Scientist: How does a small protein grip a surface that mixes greasy leucines, charged side chains and exposed backbone? That is the problem at this site on leucine-rich repeat protein soc-2 homolog, from Cucujiformia.

The target sequence is MSLKNFSSLSHLTKLDLSKNELRELPEDFGNLVKLKYLDLYQNQLQHLPLSFSKLKDLKWLDLKDNPLVPTVAKVAGPCLDTKQCQSCARDVVNFFVRLEKQVNSELESRNKTRQKQLEINQQKKQEEKKGKKKEKQKQNRKL

The starting minibinder is MEYKKKNPSDVAIEILKLLKKIFDKFEDSYVNFKGTELEISVNVTDKGNLNLKAEFKSDDDDDDDDESKTSIIKSLLKELKKEVKKFLEEL

Colleague: It lays a strand along target residues 11 to 16, with its first helix against nearby leucines. Every structure and binding outcome here is a computational prediction, not a measurement.

Scientist: What does Leu38Ala do in the first round? This strand leucine touches target His11 and Leu12, and its backbone hydrogen-bonds to His11 and Thr13.

Colleague: It outperforms the starting design in silico and becomes the parent. Alanine keeps those contacts and adds a backbone bond to Thr13, while binder Phe23 reaches His11, though a salt bridge from binder Glu37 to target Lys36 goes. A smaller side chain may let the strand settle closer.

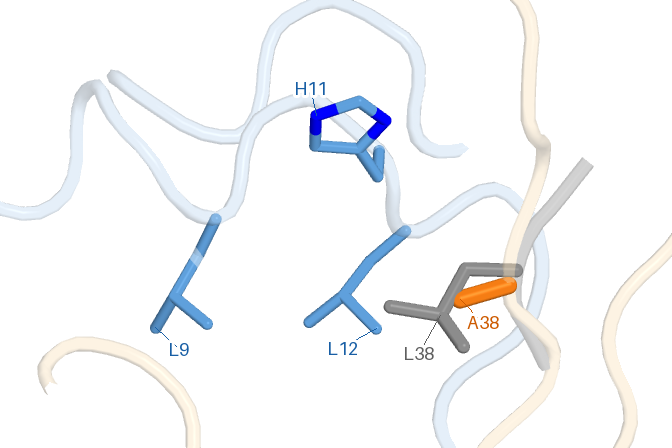
Leu38Ala beside target Leu9, His11 and Leu12, with the old side chain gray, the new one orange and target residues blue. Here and below, any dashes link polar atoms that lie close in one sampled model; the text counts only contacts that most of the models share.

Scientist: Next come Lys20Leu, Ala38Ile and Asn43Thr. Lys20 lies against target Asn5 and Leu9, Ala38 pairs with His11 and Thr13, and Asn43 hydrogen-bonds to Ser18.

Colleague: This is expected to be a far weaker binder. No reliable complex emerges, and this round cannot separate the mutations.

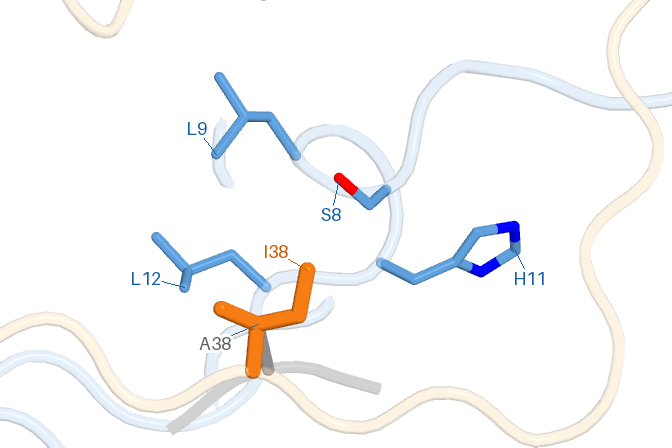
Ala38Ile with target Ser8, Leu9, His11 and Leu12.

Scientist: And Asn43Thr alone? The asparagine's hydrogen bonds to target Ser18 include one to its backbone.

Colleague: It underperforms badly in silico, with no dependable placement. Threonine is shorter and lacks the amide, so it may be unable to make those bonds.

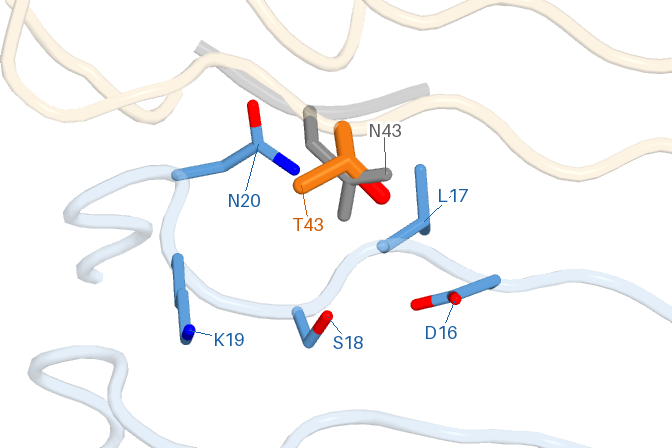
Asn43Thr with target Asp16, Ser18 and Asn20.

Scientist: What about Lys17Glu with Val42Ala? Lys17, in the first helix, touches target Met1 and Leu3. Val42 makes backbone bonds with Asp16 and Asn20.

Colleague: A much weaker binder is expected, and its position is uncertain. Alanine favors strands less than valine does, which could loosen the pairing, but the charge reversal is not tested separately.

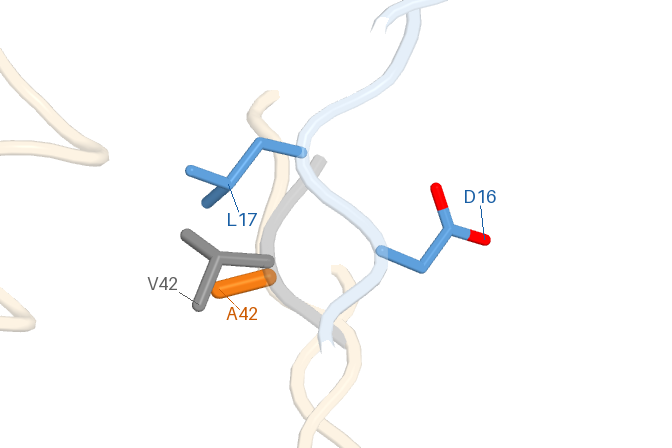
Val42Ala with target Asp16 and Leu17.

Scientist: Now Ile13Leu and Thr36Val. Ile13 contacts target Met1, Leu3, Leu22 and Pro26, and Thr36 has a backbone bond to His11.

Colleague: The pair outperforms the parent in silico and is carried forward. Leu13 keeps only Leu22 and Pro26, and Val36 retains the bond. The contacts don't explain the gain. Leucine suits helices and valine suits strands, so either might steady the fold.

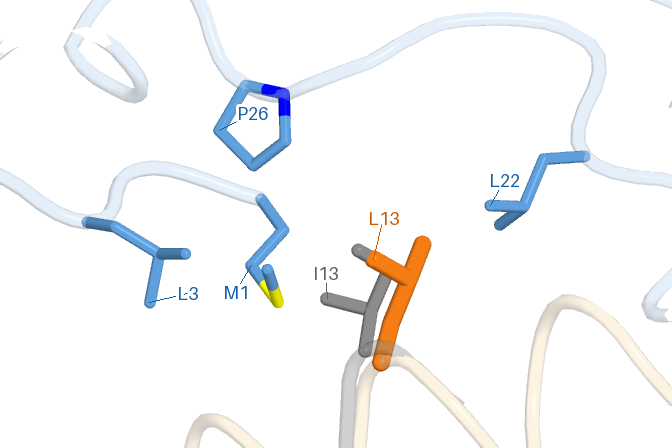
Ile13Leu with target Met1, Leu3, Leu22 and Pro26.

Scientist: How does Ala38Ile fare by itself? The alanine sits against target Leu12, with backbone bonds to His11 and Thr13.

Colleague: It heavily underperforms the new parent in silico, yielding no trustworthy arrangement. Since alanine also beats leucine here, space for a larger side chain seems limited.

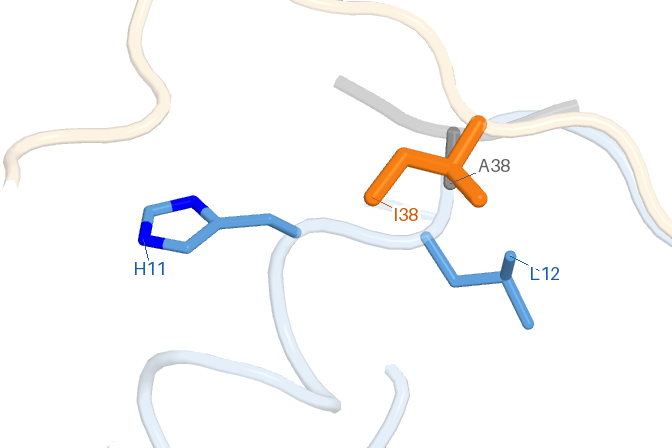
Ala38Ile with target His11 and Leu12.

Scientist: Further along the strand is Ile40Leu. Ile40 touches target Leu12 and Leu15 and pairs through its backbone with Lys14 and Asp16.

Colleague: Predicted binding is about the same, so the parent stays. Leucine loses Leu12 but keeps Leu15 and the backbone bonds, which apparently suffices.

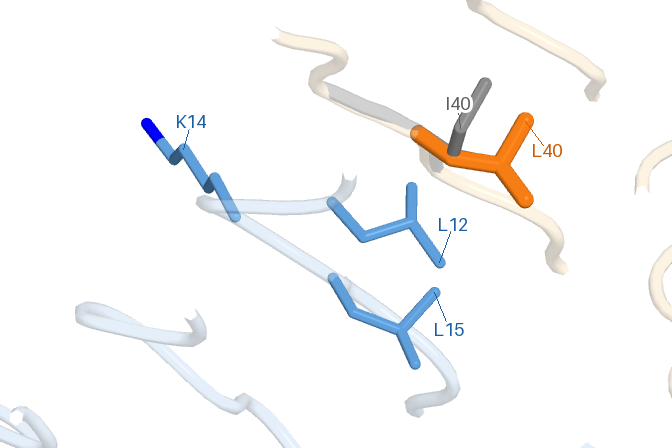
Ile40Leu with target Leu12, Lys14 and Leu15.

Scientist: What of Glu27Tyr? This helix glutamate rests against target Ser8 and hydrogen-bonds to His11.

Colleague: In silico it underperforms by a wide margin. Tyrosine only grazes Ser8 and Ser10. Binder Tyr30 picks up Ser8 and His11, and the Glu37 salt bridge returns, but Phe23 and Phe33 lose His11 and Lys20 loses target Leu9. Replacing the carboxylate with a ring probably disrupts the cluster around the histidine.

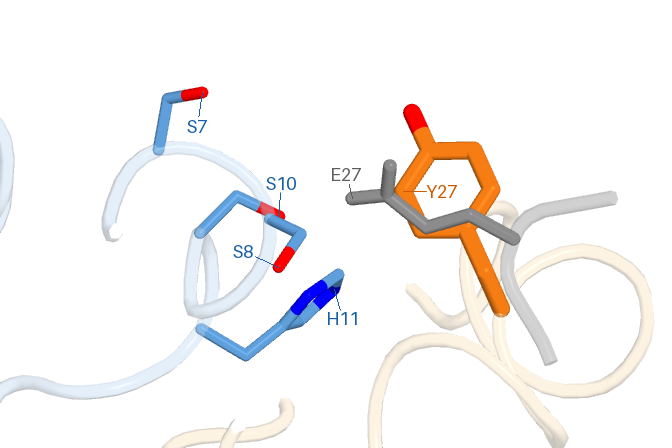
Glu27Tyr with target Ser7, Ser8, Ser10 and His11.

Scientist: Then Phe33Gln, in the second helix, where the ring leans on target His11?

Colleague: That is expected to be a far weaker binder, with no credible docking. Flexible, polar glutamine presumably cannot replace a flat, nonpolar face against the histidine.

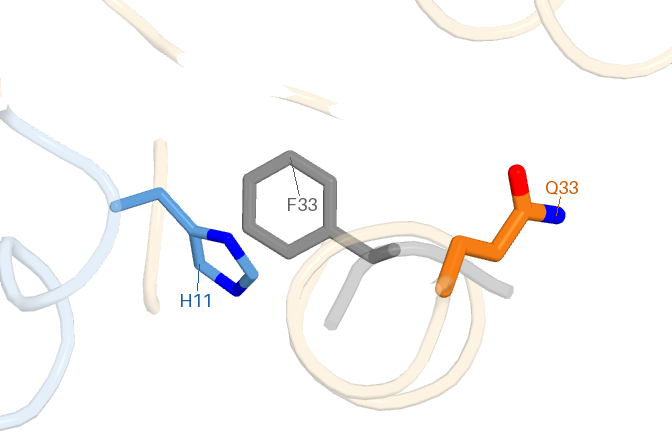
Phe33Gln with target His11.

Scientist: Consider Lys34His, Val36His and Ala38Thr. Binder Lys34 brushes target His11 and the target's own Lys34. Val36 bonds to His11 through its backbone, and Ala38 pairs with His11 and Thr13 beside Leu12.

Colleague: Together they underperform severely in silico, leaving the complex unresolved. Threonine's branch could crowd position 38, although either histidine may be responsible.

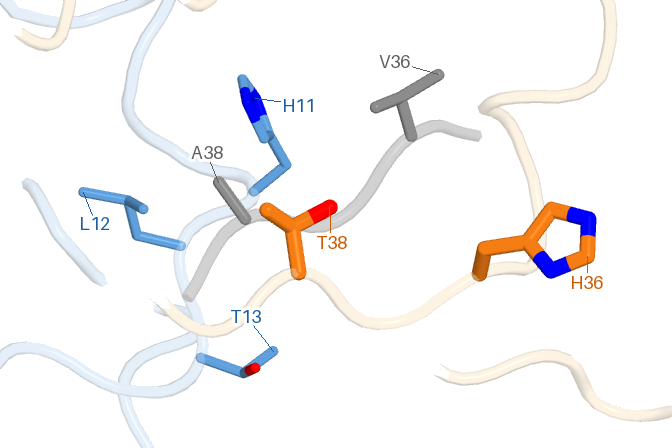
Ala38Thr and Val36His with target His11, Leu12 and Thr13.

Scientist: The next round combines Phe23Tyr, Glu27Phe and Val44Thr. Phe23 covers target Ser8, Leu9 and His11, Glu27 meets Ser8 and His11, and Val44 has a backbone bond to Asn20.

Colleague: The expectation is a much weaker binder. Tyr23 keeps its neighbors and adds a hydrogen bond to His11, Thr44 bonds to target Lys19 instead, and Phe27 makes no lasting contact. Losing Glu27 is a plausible cause, given Glu27Tyr, but it isn't isolated here.

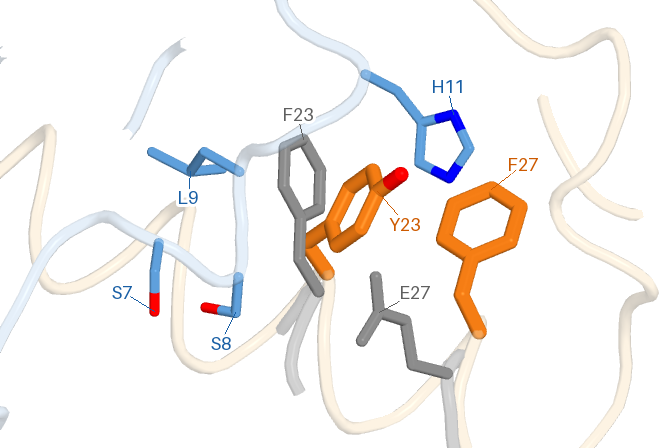
Phe23Tyr and Glu27Phe with target Ser8, Leu9 and His11.

Scientist: What happens with Leu16Tyr? This helix leucine only skims target Leu9, Leu15 and Leu17.

Colleague: It underperforms in silico. Tyrosine reaches target Leu9, Pro26 and Phe29, and binder Phe23 gains Leu12, so the added contacts don't account for the loss. Burying a hydroxyl or fitting the ring may carry a cost.

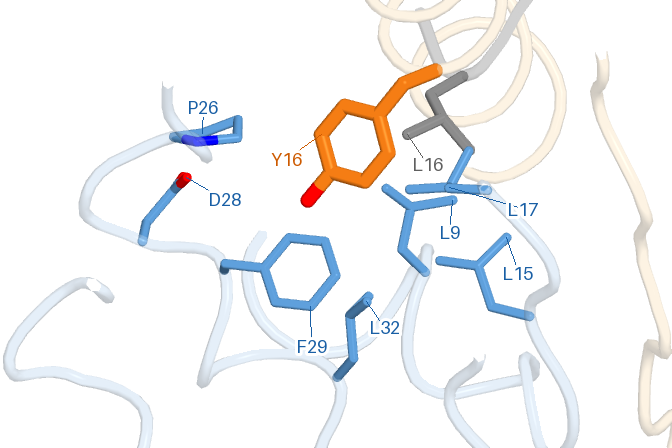
Leu16Tyr with target Leu9, Leu15, Leu17, Pro26 and Phe29.

Scientist: And Lys20Asn, Glu39His and Ile40Asp? Lys20 contacts target Asn5 and Leu9, Glu39 lies along Lys14, and Ile40 meets Leu12 and Leu15.

Colleague: This set is expected to be a far weaker binder, and its placement is unreliable. Aspartate would put a charge among leucines, while histidine removes an acid beside a lysine. Any of the mutations could contribute.

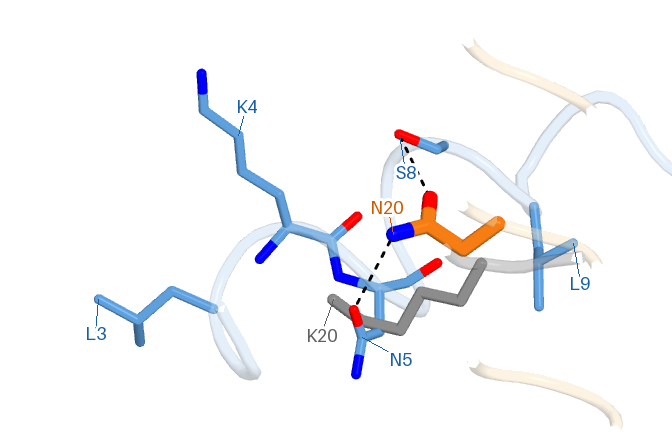
Lys20Asn with target Lys4, Asn5, Ser8 and Leu9.

Scientist: Take Phe23Val, replacing the ring that spans target Ser8, Leu9 and His11.

Colleague: It underperforms sharply in silico. Valine hardly reaches those residues, and a new hydrogen bond from binder Lys20 to Ser8 doesn't compensate. The position seems to need size as well as nonpolar character.

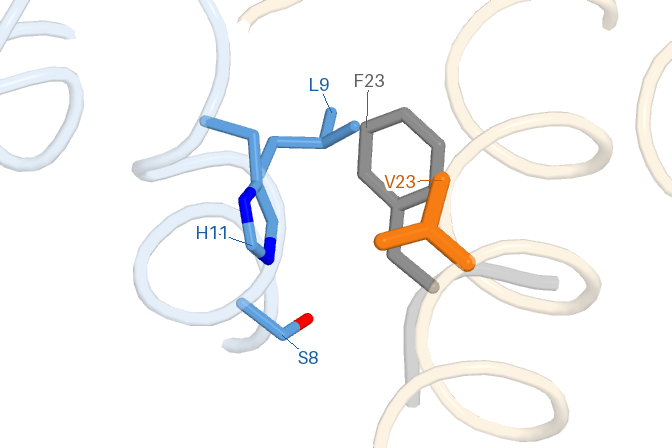
Phe23Val with target Ser8, Leu9 and His11.

Scientist: How about Ala12Glu with Leu19Ile? In the first helix, Ala12 touches target Asn20 and Leu19 has a glancing contact with Leu9.

Colleague: A weaker binder is expected. Glu12 still meets Asn20 and Ile19 sits more firmly on Leu9, but binder Pro8 and Ser9 lose Asn20, and Asn43 loses its hydrogen bond to Ser18. The longer glutamate may push that loop away, though isoleucine could also shift the helix.

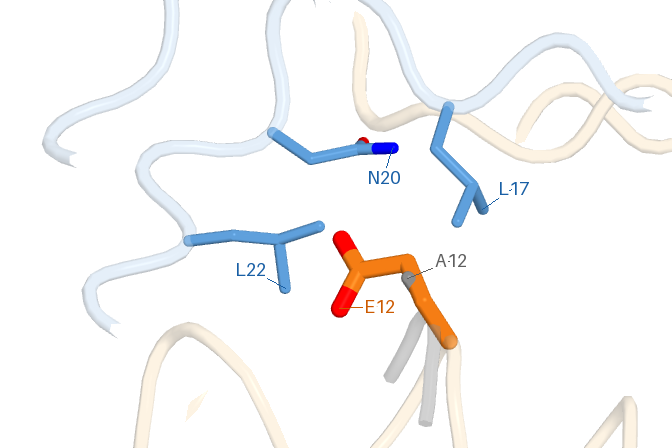
Ala12Glu with target Leu17, Asn20 and Leu22.

Scientist: What does Phe33Tyr do? The phenylalanine's partner is still target His11.

Colleague: It greatly underperforms in silico. Tyrosine still touches His11, so the contacts offer no explanation. Taken with glutamine, it suggests that polar groups fit poorly here.

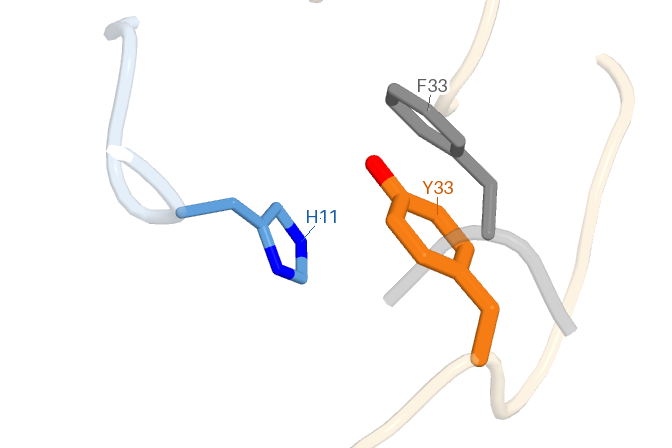
Phe33Tyr with target His11.

Scientist: Now Lys17Glu, Lys20Glu and Lys21Arg. Lys17 touches target Met1, Lys20 touches Asn5 and Leu9, and Lys21 has no consistent partner.

Colleague: This combination is expected to be a stronger binder and becomes the parent. Glu20 lies against target Lys4, Phe6 and Leu9 and hydrogen-bonds to the Phe6 backbone. Glu17 brushes Ser2 and Leu3, Arg21 stays free, and binder Glu27 gains a bond to Ser8. A more acidic helix may suit target Lys4, but no single mutation can take the credit. Tolerance of Glu17 here casts more suspicion on Val42Ala earlier.

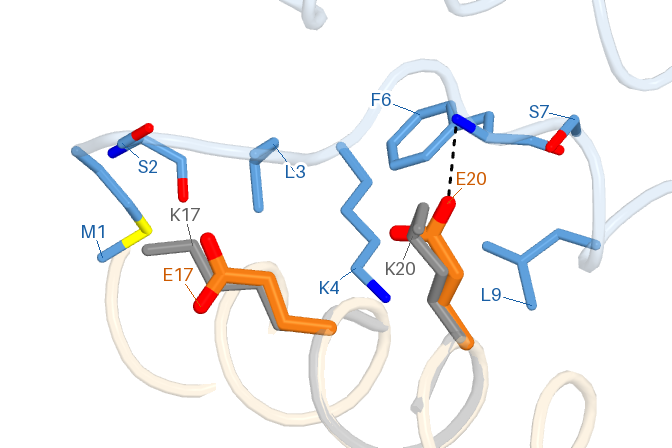
Lys20Glu and Lys17Glu with target Ser2, Leu3, Lys4, Phe6 and Leu9.

Scientist: On that parent, what about Ala38Ile, Asn43Thr and Val44Thr? Ala38 pairs with target His11 and Thr13 beside Leu12, Asn43 now only grazes Ser18 and Asn20, and Val44 bonds to Asn20 through its backbone.

Colleague: They underperform by a large margin in silico. Ile38 touches His11 and Leu12, but its backbone pairing shifts to Thr13 and Lys14, and binder Val36 loses its bond to His11. Thr43 touches Ser18, and Thr44 adds a bond to Asn20. Both Ala38Ile and Asn43Thr hurt alone on earlier parents, so either could be responsible.

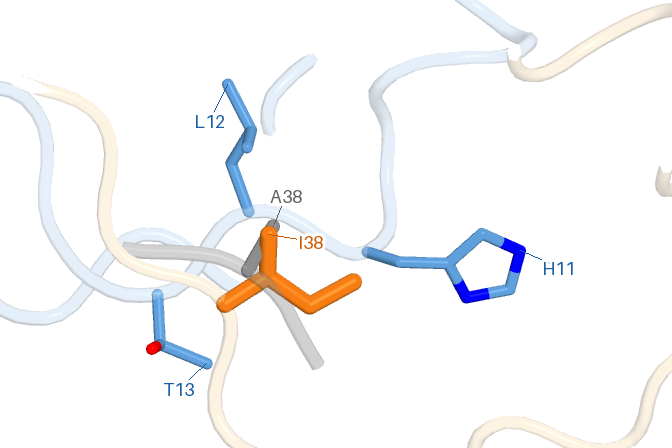
Ala38Ile with target His11, Leu12 and Thr13.

Scientist: Which design comes out best overall?

Colleague: The one carrying Ile13Leu, Lys17Glu, Lys20Glu, Lys21Arg, Thr36Val and Leu38Ala. It is expected to be a far stronger binder than the starting design, and its interface is predicted with confidence.

Its sequence is MEYKKKNPSDVALEILELLERIFDKFEDSYVNFKGVEAEISVNVTDKGNLNLKAEFKSDDDDDDDDESKTSIIKSLLKELKKEVKKFLEEL

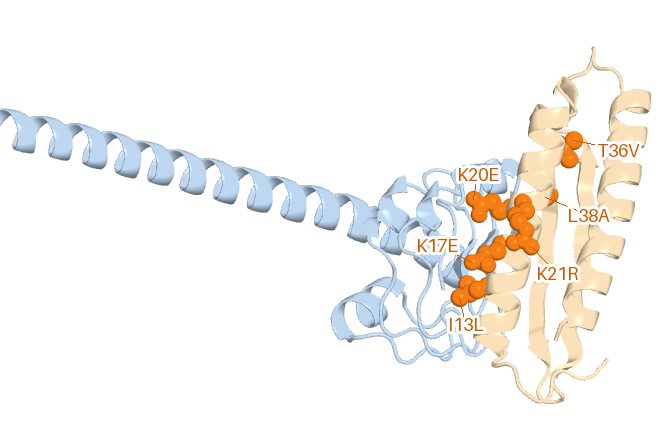
The whole final complex, with the target pale blue, the binder pale orange and side chains that differ from the start as orange spheres.

Scientist: So what does this target want from a binder?

Colleague: The predictions favor a strand, binder residues 36 to 44, whose backbone bonds to the target from His11 to Asn20. They favor small alanine at 38, isoleucine or leucine at 40 against target Leu15, asparagine at 43 near Ser18 and, less certainly, valine at 42.

Around target His11, they favor phenylalanines at binder positions 23 and 33, with Glu27 supplying hydrogen bonds. Along the first helix, the preferred design has leucines at 13 and 16 facing target Leu22 and Leu17, and Ala12 beside Asn20. Acidic residues face target Lys4: Glu20 touches it and Asp24 forms a salt bridge, though neither is tested alone.

The predictions argue against bulk at 38, threonine at 43, a small side chain at 23, polar groups at 33, and aromatic rings at 16 or 27. Extra contacts alone do not promise a gain, and preserving the strand pairing and the His11 cluster appears to matter more.